The target is a cupin domain-containing protein from Alphaproteobacteria.

Target sequence: MANPDTTPVKCTRLYADPAGESHFEEIEFELSSVQYAPPAPALDISEPTAATSFFWLRFPRDWTDAAHPSPRRQLFIVIEGKVEGWTSGGETRVFGPGDRLLMEDTSGKGHGARPLQGDALAIVVVLQ

Its binding site is made mostly of loops: one carries P18, another runs from H68 to R72, and a third from T106 to K109. Strand residues F55 and V126 add a nonpolar patch.

The binder is a 93-residue minibinder that starts as: SNVNTEGFNPKEQRLLREAYELYKEVMAHAEENGQPDDMAQNTFLVAFGFDLFMGGLSPEDQLAALRQGAENVGVDPEVLKPHEDALEAEIAR

The predicted pose of the binder on its target:
Amino acid sequence: MANPDTTPVKCTRLYADPAGESHFEEIEFELSSVQYAPPAPALDISEPTAATSFFWLRFPRDWTDAAHPSPRRQLFIVIEGKVEGWTSGGETRVFGPGDRLLMEDTSGKGHGARPLQGDALAIVVVLQ
Amino acid sequence: SNVNTEGFNPKEQRLLREAYELYKEVMAHAEENGQPDDMAQNTFLVAFGFDLFMGGLSPEDQLAALRQGAENVGVDPEVLKPHEDALEAEIAR
Repeated sequence: MANPDTTPVKCTRLYADPAGESHFEEIEFELSSVQYAPPAPALDISEPTAATSFFWLRFPRDWTDAAHPSPRRQLFIVIEGKVEGWTSGGETRVFGPGDRLLMEDTSGKGHGARPLQGDALAIVVVLQ
Repeated sequence: SNVNTEGFNPKEQRLLREAYELYKEVMAHAEENGQPDDMAQNTFLVAFGFDLFMGGLSPEDQLAALRQGAENVGVDPEVLKPHEDALEAEIAR
């Protein structure tokens, strides 16, 4: 009954409010001890999220966005370089290697992005 | 079934039928939240265009399907034009 001291996985979430403005918020994924591959010992895993596909995405150094909503729910993970993202209201965040963004602004005005200081490489996982 | 899919292969026909359902969902959400029609139509075109791309269609086939899907639901030509221009540029590359 005592709660073990586990560190959840933090993630930035991008979402659209009912008026169509996009926003960032912080979310957390709780981890649970699970032996999902016996005989290997248990690992801490999150609740699985269904996904359909993934692709690699490279931003060339001078690429710049026109604002758009996310076409689907997507998990965006920066692998190399840095990406600046902004909401419809102008709030900005910088994502570097290992940072992740859950993109759920699937309606409204959307967001924009650009690479900083050279090319950036990311993986995009399309969610169900 | 009032969705026109004439001249398209079976995969494209499924995408066009799914686009019709997607449009209904997008426009219902927009009406519920008081969003302008042009914003909602753009949301639809972004999502539908992504589905065409993920379907593995050539840019030419994407453009043909995009036009038919937009026609099936009555997208404003001025809202559609930037999406057409982007695909035209890709075709010309």

Binder helix 2 supplies most of the initial interface. Its M39 lies against target G108 and K109, its T43 against S107, and its V46 against P69 and P71. Further along, binder F50 meets target F55, P71, R72 and V126, and binder D51 forms a salt bridge with that same arginine. Outside this helix, binder N33 rests on target P18, whose backbone hydrogen-bonds with binder Q35. All structures and binding effects described here come from computation, not experiment.

## Variant 1: A47K

A47K has a large positive predicted effect. The alanine in binder helix 2 only grazes target P71, whereas the lysine lies against that proline and hydrogen-bonds to the backbone of target P71 and T106. Lysine probably suits this spot because its long hydrocarbon stem can cover the ring while its amino group reaches carbonyls on separate loops. The mutation is carried forward.

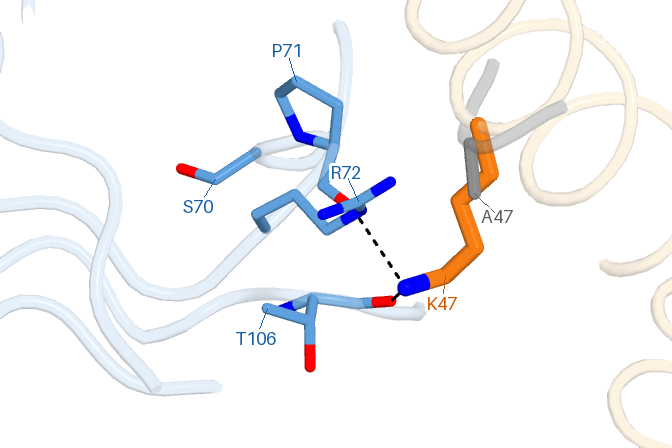
Binder A47K, with the old side chain in gray, the new one in orange, and target S70, P71, R72 and T106 in blue. Here and below, any dashes link polar atoms that lie close in one sampled model; some don't hold up in repeat predictions, and the text doesn't count them.

## Variant 2: Q35V/M39Q/K47Q/L87I

For Q35V/M39Q/K47Q/L87I, the predicted effect is strongly negative relative to the best design so far. The binder cannot be placed reliably, so its new contacts are unknown. Valine at binder position 35 has no side-chain donor for the backbone of target P18, and glutamine at 47 is shorter than lysine and uncharged. Either could matter, but the mutations cannot be judged separately, and none is kept.

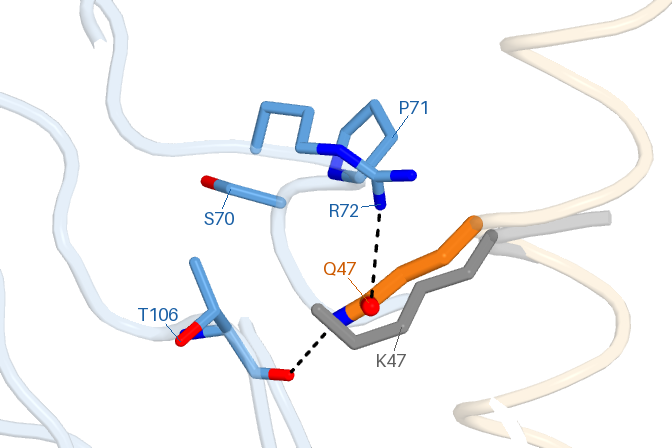
Binder K47Q beside target S70, P71, R72 and T106.

## Variant 3: Q35N/K47R/D51S/M54D

Q35N/K47R/D51S/M54D is predicted to have a strongly negative effect, and no dependable binding arrangement emerges. Serine at binder position 51 cannot keep the salt bridge to target R72, and arginine at 47 brings a bulkier tip to the backbone groups that lysine reaches. These are plausible costs, though the other mutations may contribute too.

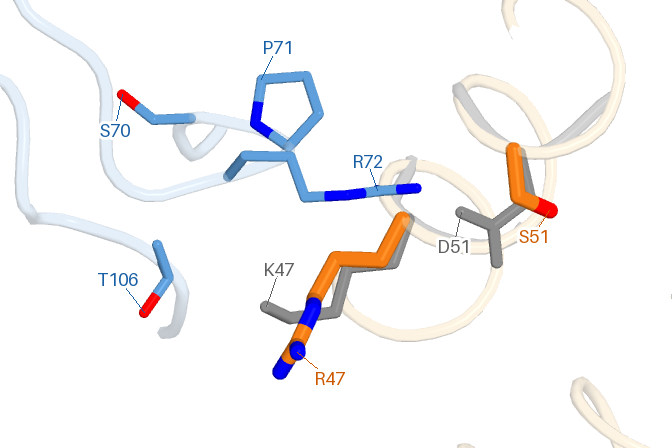
Binder K47R and D51S with target S70, P71, R72 and T106.

## Variant 4: N33P/F50I

With N33P/F50I, the predicted effect is large and negative. The binder's position on the target becomes uncertain. Proline may distort binder helix 1 where N33 meets target P18, while isoleucine lacks the broad ring that binder F50 sets against target F55, P71, R72 and V126.

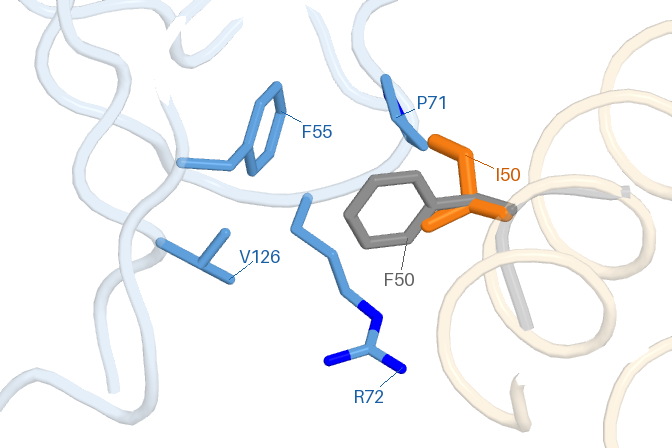
Binder F50I, overlaid on the earlier design's pose, among target F55, P71, R72 and V126.

## Variant 5: V46Y/F50L

The pair V46Y/F50L gives a sharply negative predicted effect, without a trustworthy model of the complex. Tyrosine may be too large for the place binder V46 occupies against target P69 and P71. Leucine keeps binder position 50 nonpolar but gives up the flat aromatic face. Which change costs more is unresolved.

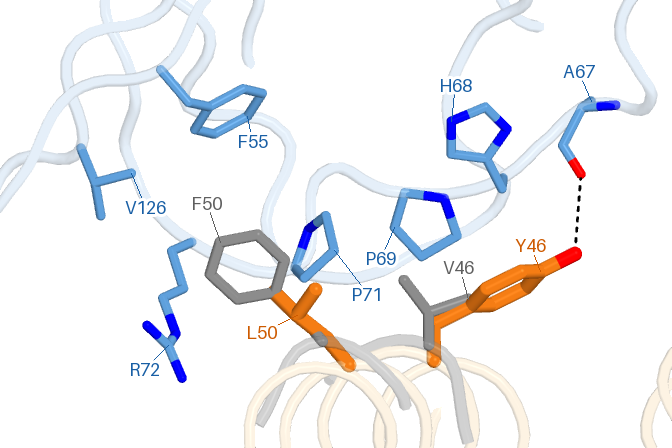
Binder F50L and V46Y near target F55, H68, P69, P71, R72 and V126.

## Variant 6: V46K

On its own, V46K has a strongly negative predicted effect. The binder's valine sits against target P69 and P71, but the lysine lies along H68 and P69 and leaves P71. Proline rings offer a compact nonpolar surface, which a short branched side chain probably fits better than a long, flexible, charged one.

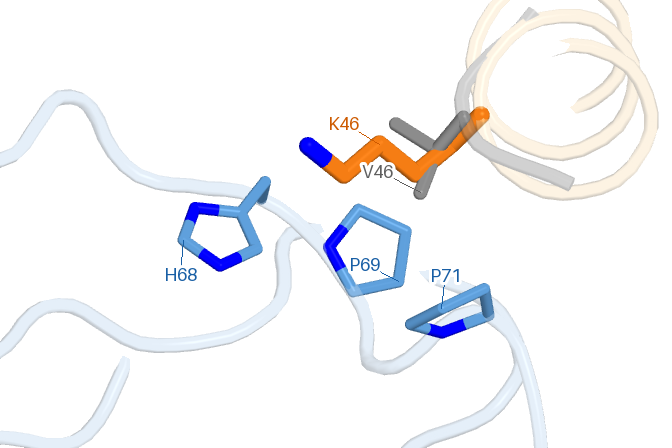
Binder V46K next to target H68, P69 and P71.

## Variant 7: V46A

The predicted effect of V46A is negative. Alanine still touches target P69 but no longer reaches P71. Being nonpolar is apparently not enough at this binder position, where valine's branches seem to be needed to span the prolines. Valine stays.

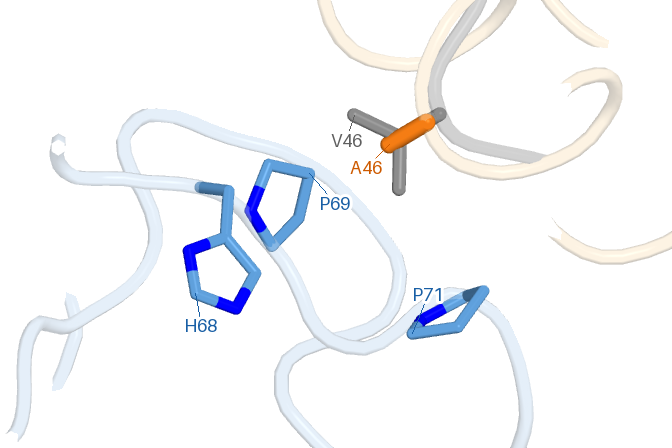
Binder V46A facing target H68, P69 and P71.

## Variant 8: F53W/D61A

F53W/D61A yields a positive predicted effect. Binder F53, in helix 2, has no persistent contact with the target, while the larger tryptophan reaches target F55. Binder position 61, in helix 3, makes no stable contact before or after. The added aromatic packing is therefore the likelier explanation, although neither mutation is tested alone. Both join the best design so far.

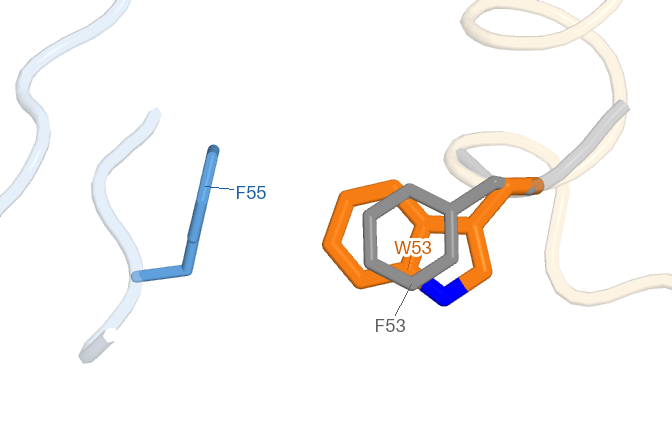
Binder F53W with target F55.

## Variant 9: V46T

For V46T, the computed effect is negative. Threonine has nearly the shape of valine and still lies against target P69 and P71, so the contacts alone do not explain the result. One possibility is that replacing a methyl with a hydroxyl puts a polar group against the proline rings, where it sheds water without gaining a partner.

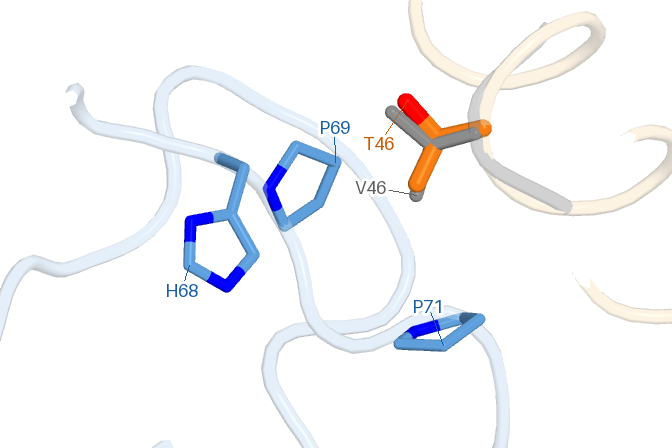
Binder V46T alongside target H68, P69 and P71.

## Variant 10: Q35N/E90A

Q35N/E90A produces a large negative predicted effect and leaves the binding geometry unresolved. Asparagine keeps the amide of binder Q35 but is one carbon shorter, so it may fall short of the backbone of target P18. Binder E90, in helix 4, has no lasting target contact to lose. That makes position 35 the likelier cause, without isolating it.

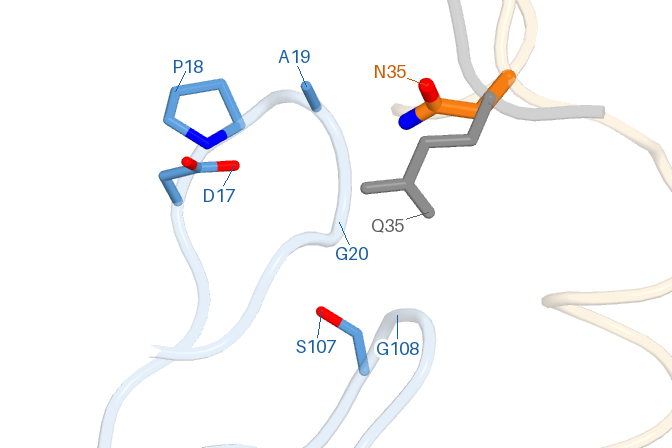
Binder Q35N, superimposed on the earlier design's pose, with target D17, P18, A19, G20, S107 and G108.

## Variant 11: T43Y

The single mutation T43Y is strongly negative in its predicted effect. Binder T43 fits against target S107, and with tyrosine there the binder has no convincing placement. Helix 2 probably passes too close to this target loop to make room for a large ring.

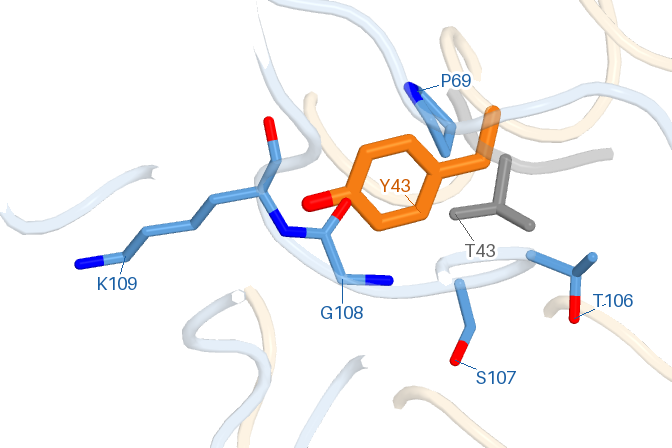
Binder T43Y near target P69, T106, S107, G108 and K109.

## Variant 12: N33H/N42D/K47L/W53Y

Together, N33H/N42D/K47L/W53Y have a heavily negative predicted effect, and the modelled complex is too uncertain to read. Leucine at binder position 47 cannot make lysine's hydrogen bonds to the backbone of target P71 and T106. The variant also changes the residues lying on target P18 and F55 and adds a charge near target P69, so the loss may have several sources.

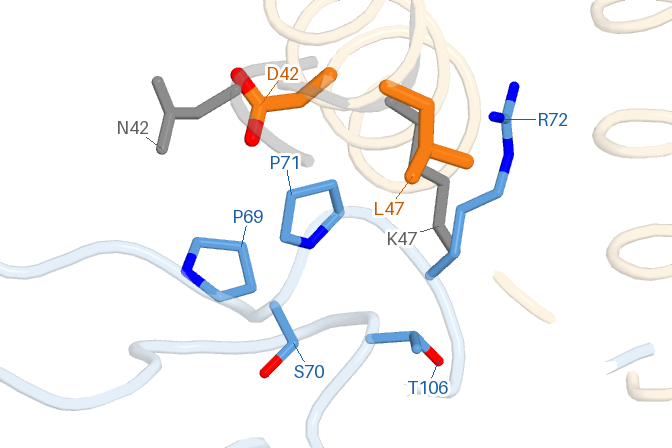
Binder K47L and N42D with target P69, S70, P71, R72 and T106.

## Variant 13: Q35Y/M39I/N72Q/H83F

The effect predicted for Q35Y/M39I/N72Q/H83F is negative. Binder Y35 gives up the hydrogen bond to target P18, instead lying across target A19, G20, S107 and G108 and hydrogen-bonding to S107. Binder I39 keeps methionine's contacts with target G108 and K109, and binder positions 72 and 83 still make no consistent contact.

Elsewhere, binder H29 gains a hydrogen bond to target S107, but binder N33 leaves target P18 and binder K47 loses its packing against target T106. The new contacts may not repay those they displace, and the variant is dropped.

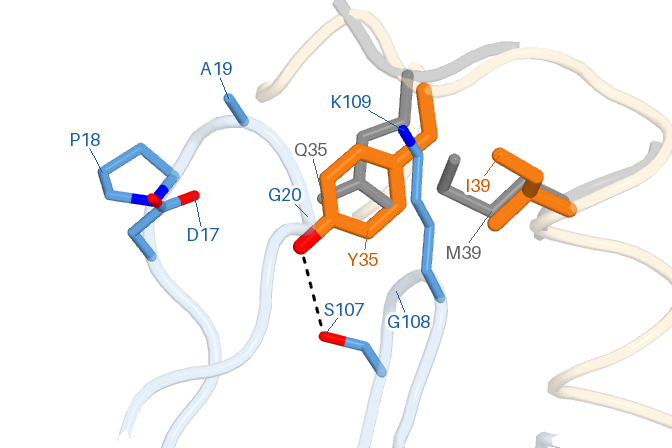
Binder Q35Y and M39I with target D17 to G20 and S107 to K109.

## Variant 14: N33Y/T43N/K47N/W53F

N33Y/T43N/K47N/W53F comes out with a strongly negative predicted effect and no well-defined complex. Asparagine at binder position 47 is probably too short to bridge target P71 and T106. Binder position 53 also returns to phenylalanine, which earlier makes no stable contact with target F55. The part played by the other mutations is unknown.

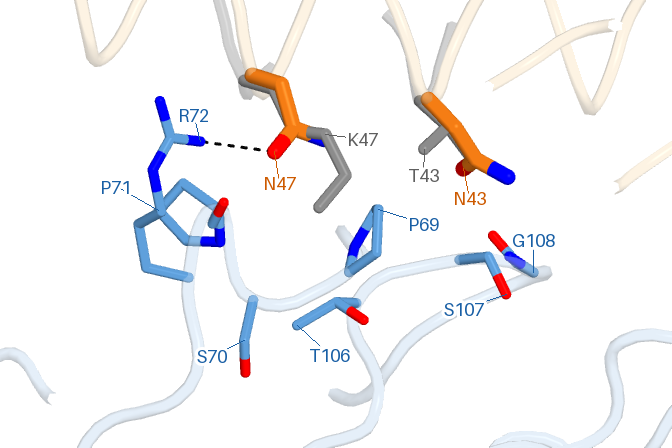
Binder K47N and T43N beside target P69 to R72 and T106 to G108.

## Variant 15: F44W/M54E/E78K/E90A

With F44W/M54E/E78K/E90A, the predicted effect is positive. Binder M54 only brushes target S53, whereas glutamate hydrogen-bonds to it and forms a salt bridge with target R72, which also pairs with binder D51. A carboxylate is a natural match for a neighbouring hydroxyl and positive charge.

Binder positions 44, 78 and 90 have no sustained target contact in either form. M54E is thus the most plausible source of the gain, though indirect help from the others cannot be excluded. All four mutations are carried forward.

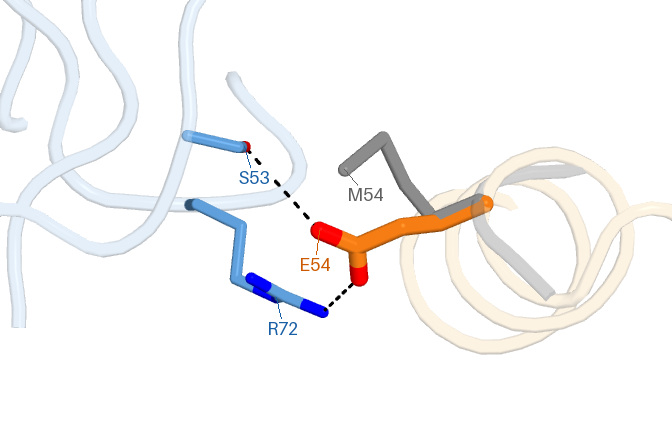
Binder M54E with target S53 and R72.

## Variant 16: N42S/V46L/K47N/E54I

For N42S/V46L/K47N/E54I, the prediction is a large negative effect, with no reliable fit to the target. Isoleucine at binder position 54 cannot keep the polar links to target S53 and R72. Meanwhile, binder position 47 loses reach and charge, and position 46 grows bulkier against the target's prolines. Any of these could contribute.

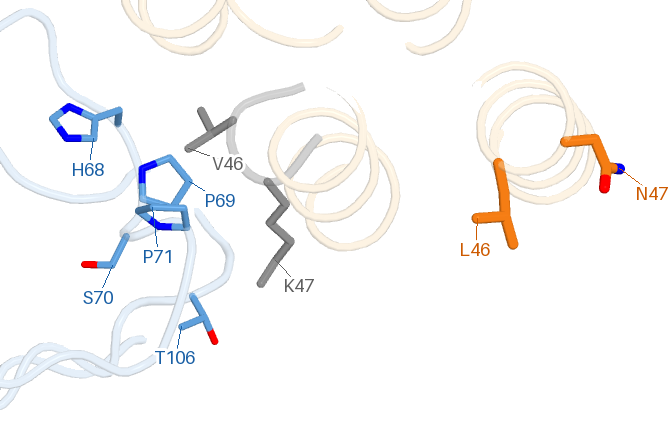
Binder K47N and V46L, placed on the earlier design's pose, with target H68, P69, S70, P71 and T106.

## Variant 17: H29L/N42M/T43F/V46L

H29L/N42M/T43F/V46L has a sharply negative predicted effect, and where the binder sits is unclear. Binder H29 and N42 only skim the target beforehand, while binder T43 lies against target P69 and S107, and binder V46 against target P69 and P71. Crowding by phenylalanine at 43 would agree with the result for T43Y, though it is not isolated here.

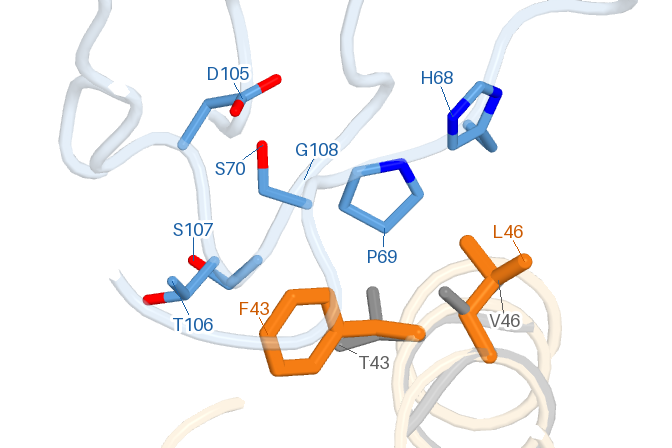
Binder T43F and V46L, overlaid on the earlier design's pose, near target H68 to S70 and D105 to G108.

## Variant 18: M39R/K47Q

The predicted effect of M39R/K47Q is strongly negative. Binder R39 still lies on target G108 and K109, but brings its positive charge close to that of K109. Binder Q47 continues to touch target P71 and hydrogen-bond to the T106 backbone, yet loses the hydrogen bond to P71 and the packing against T106. The salt bridge between binder E54 and target R72 also disappears. Charge repulsion and looser anchoring may both be involved, and neither mutation is kept.

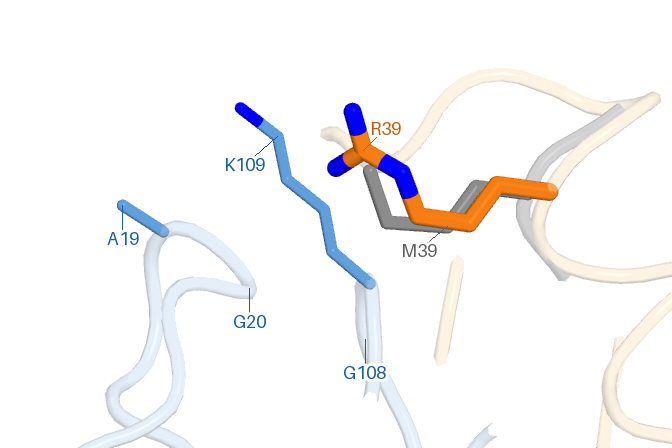
Binder M39R with target A19, G20, G108 and K109.

## The final design

The best design overall is variant 15: SNVNTEGFNPKEQRLLREAYELYKEVMAHAEENGQPDDMAQNTWLVKFGFDLWEGGLSPEAQLAALRQGAENVGVDPKVLKPHEDALEAAIAR

It carries F44W/A47K/F53W/M54E/D61A/E78K/E90A. Relative to the start, their combined predicted effect is strongly positive, and the interface is modelled with confidence.

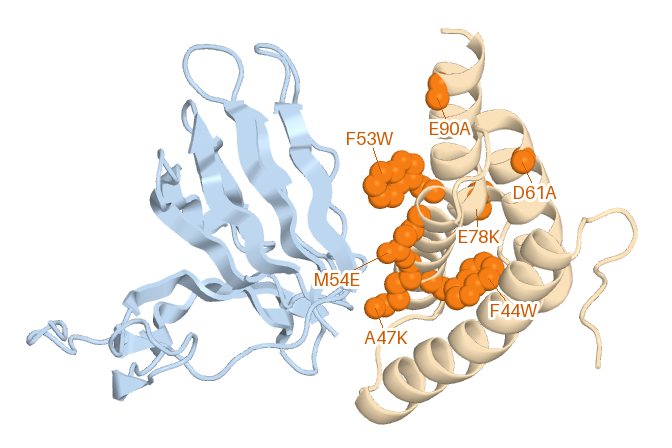
The whole final complex, with the target in pale blue, the binder in pale orange and the side chains that differ from the start as orange spheres.

## What this target wants from a binder

The predictions favor a helix that combines close nonpolar packing with well-placed charged groups. The clearest preference is for lysine at binder position 47, long enough to hydrogen-bond to the backbone of target P71 and T106. Beside it, binder position 46 does best with valine against target P69 and P71, and position 43 with a small residue such as threonine against target P69 and S107.

Other preferences rest on combined mutations and are less certain. They point to aromatic binder residues, F50 and W53, against target F55, and acidic ones, D51 and E54, around target R72. At the other end of the interface, they favor an uncharged side chain such as binder M39 over target G108 and K109, with binder N33 and Q35 holding target P18.

The changes to avoid, on these predictions, are a large ring at binder position 43 and a smaller, polar or charged residue at 46. Replacing binder K47 or F50, shortening Q35, removing the acids at 51 and 54, or placing a positive charge near target K109 also appears unfavorable.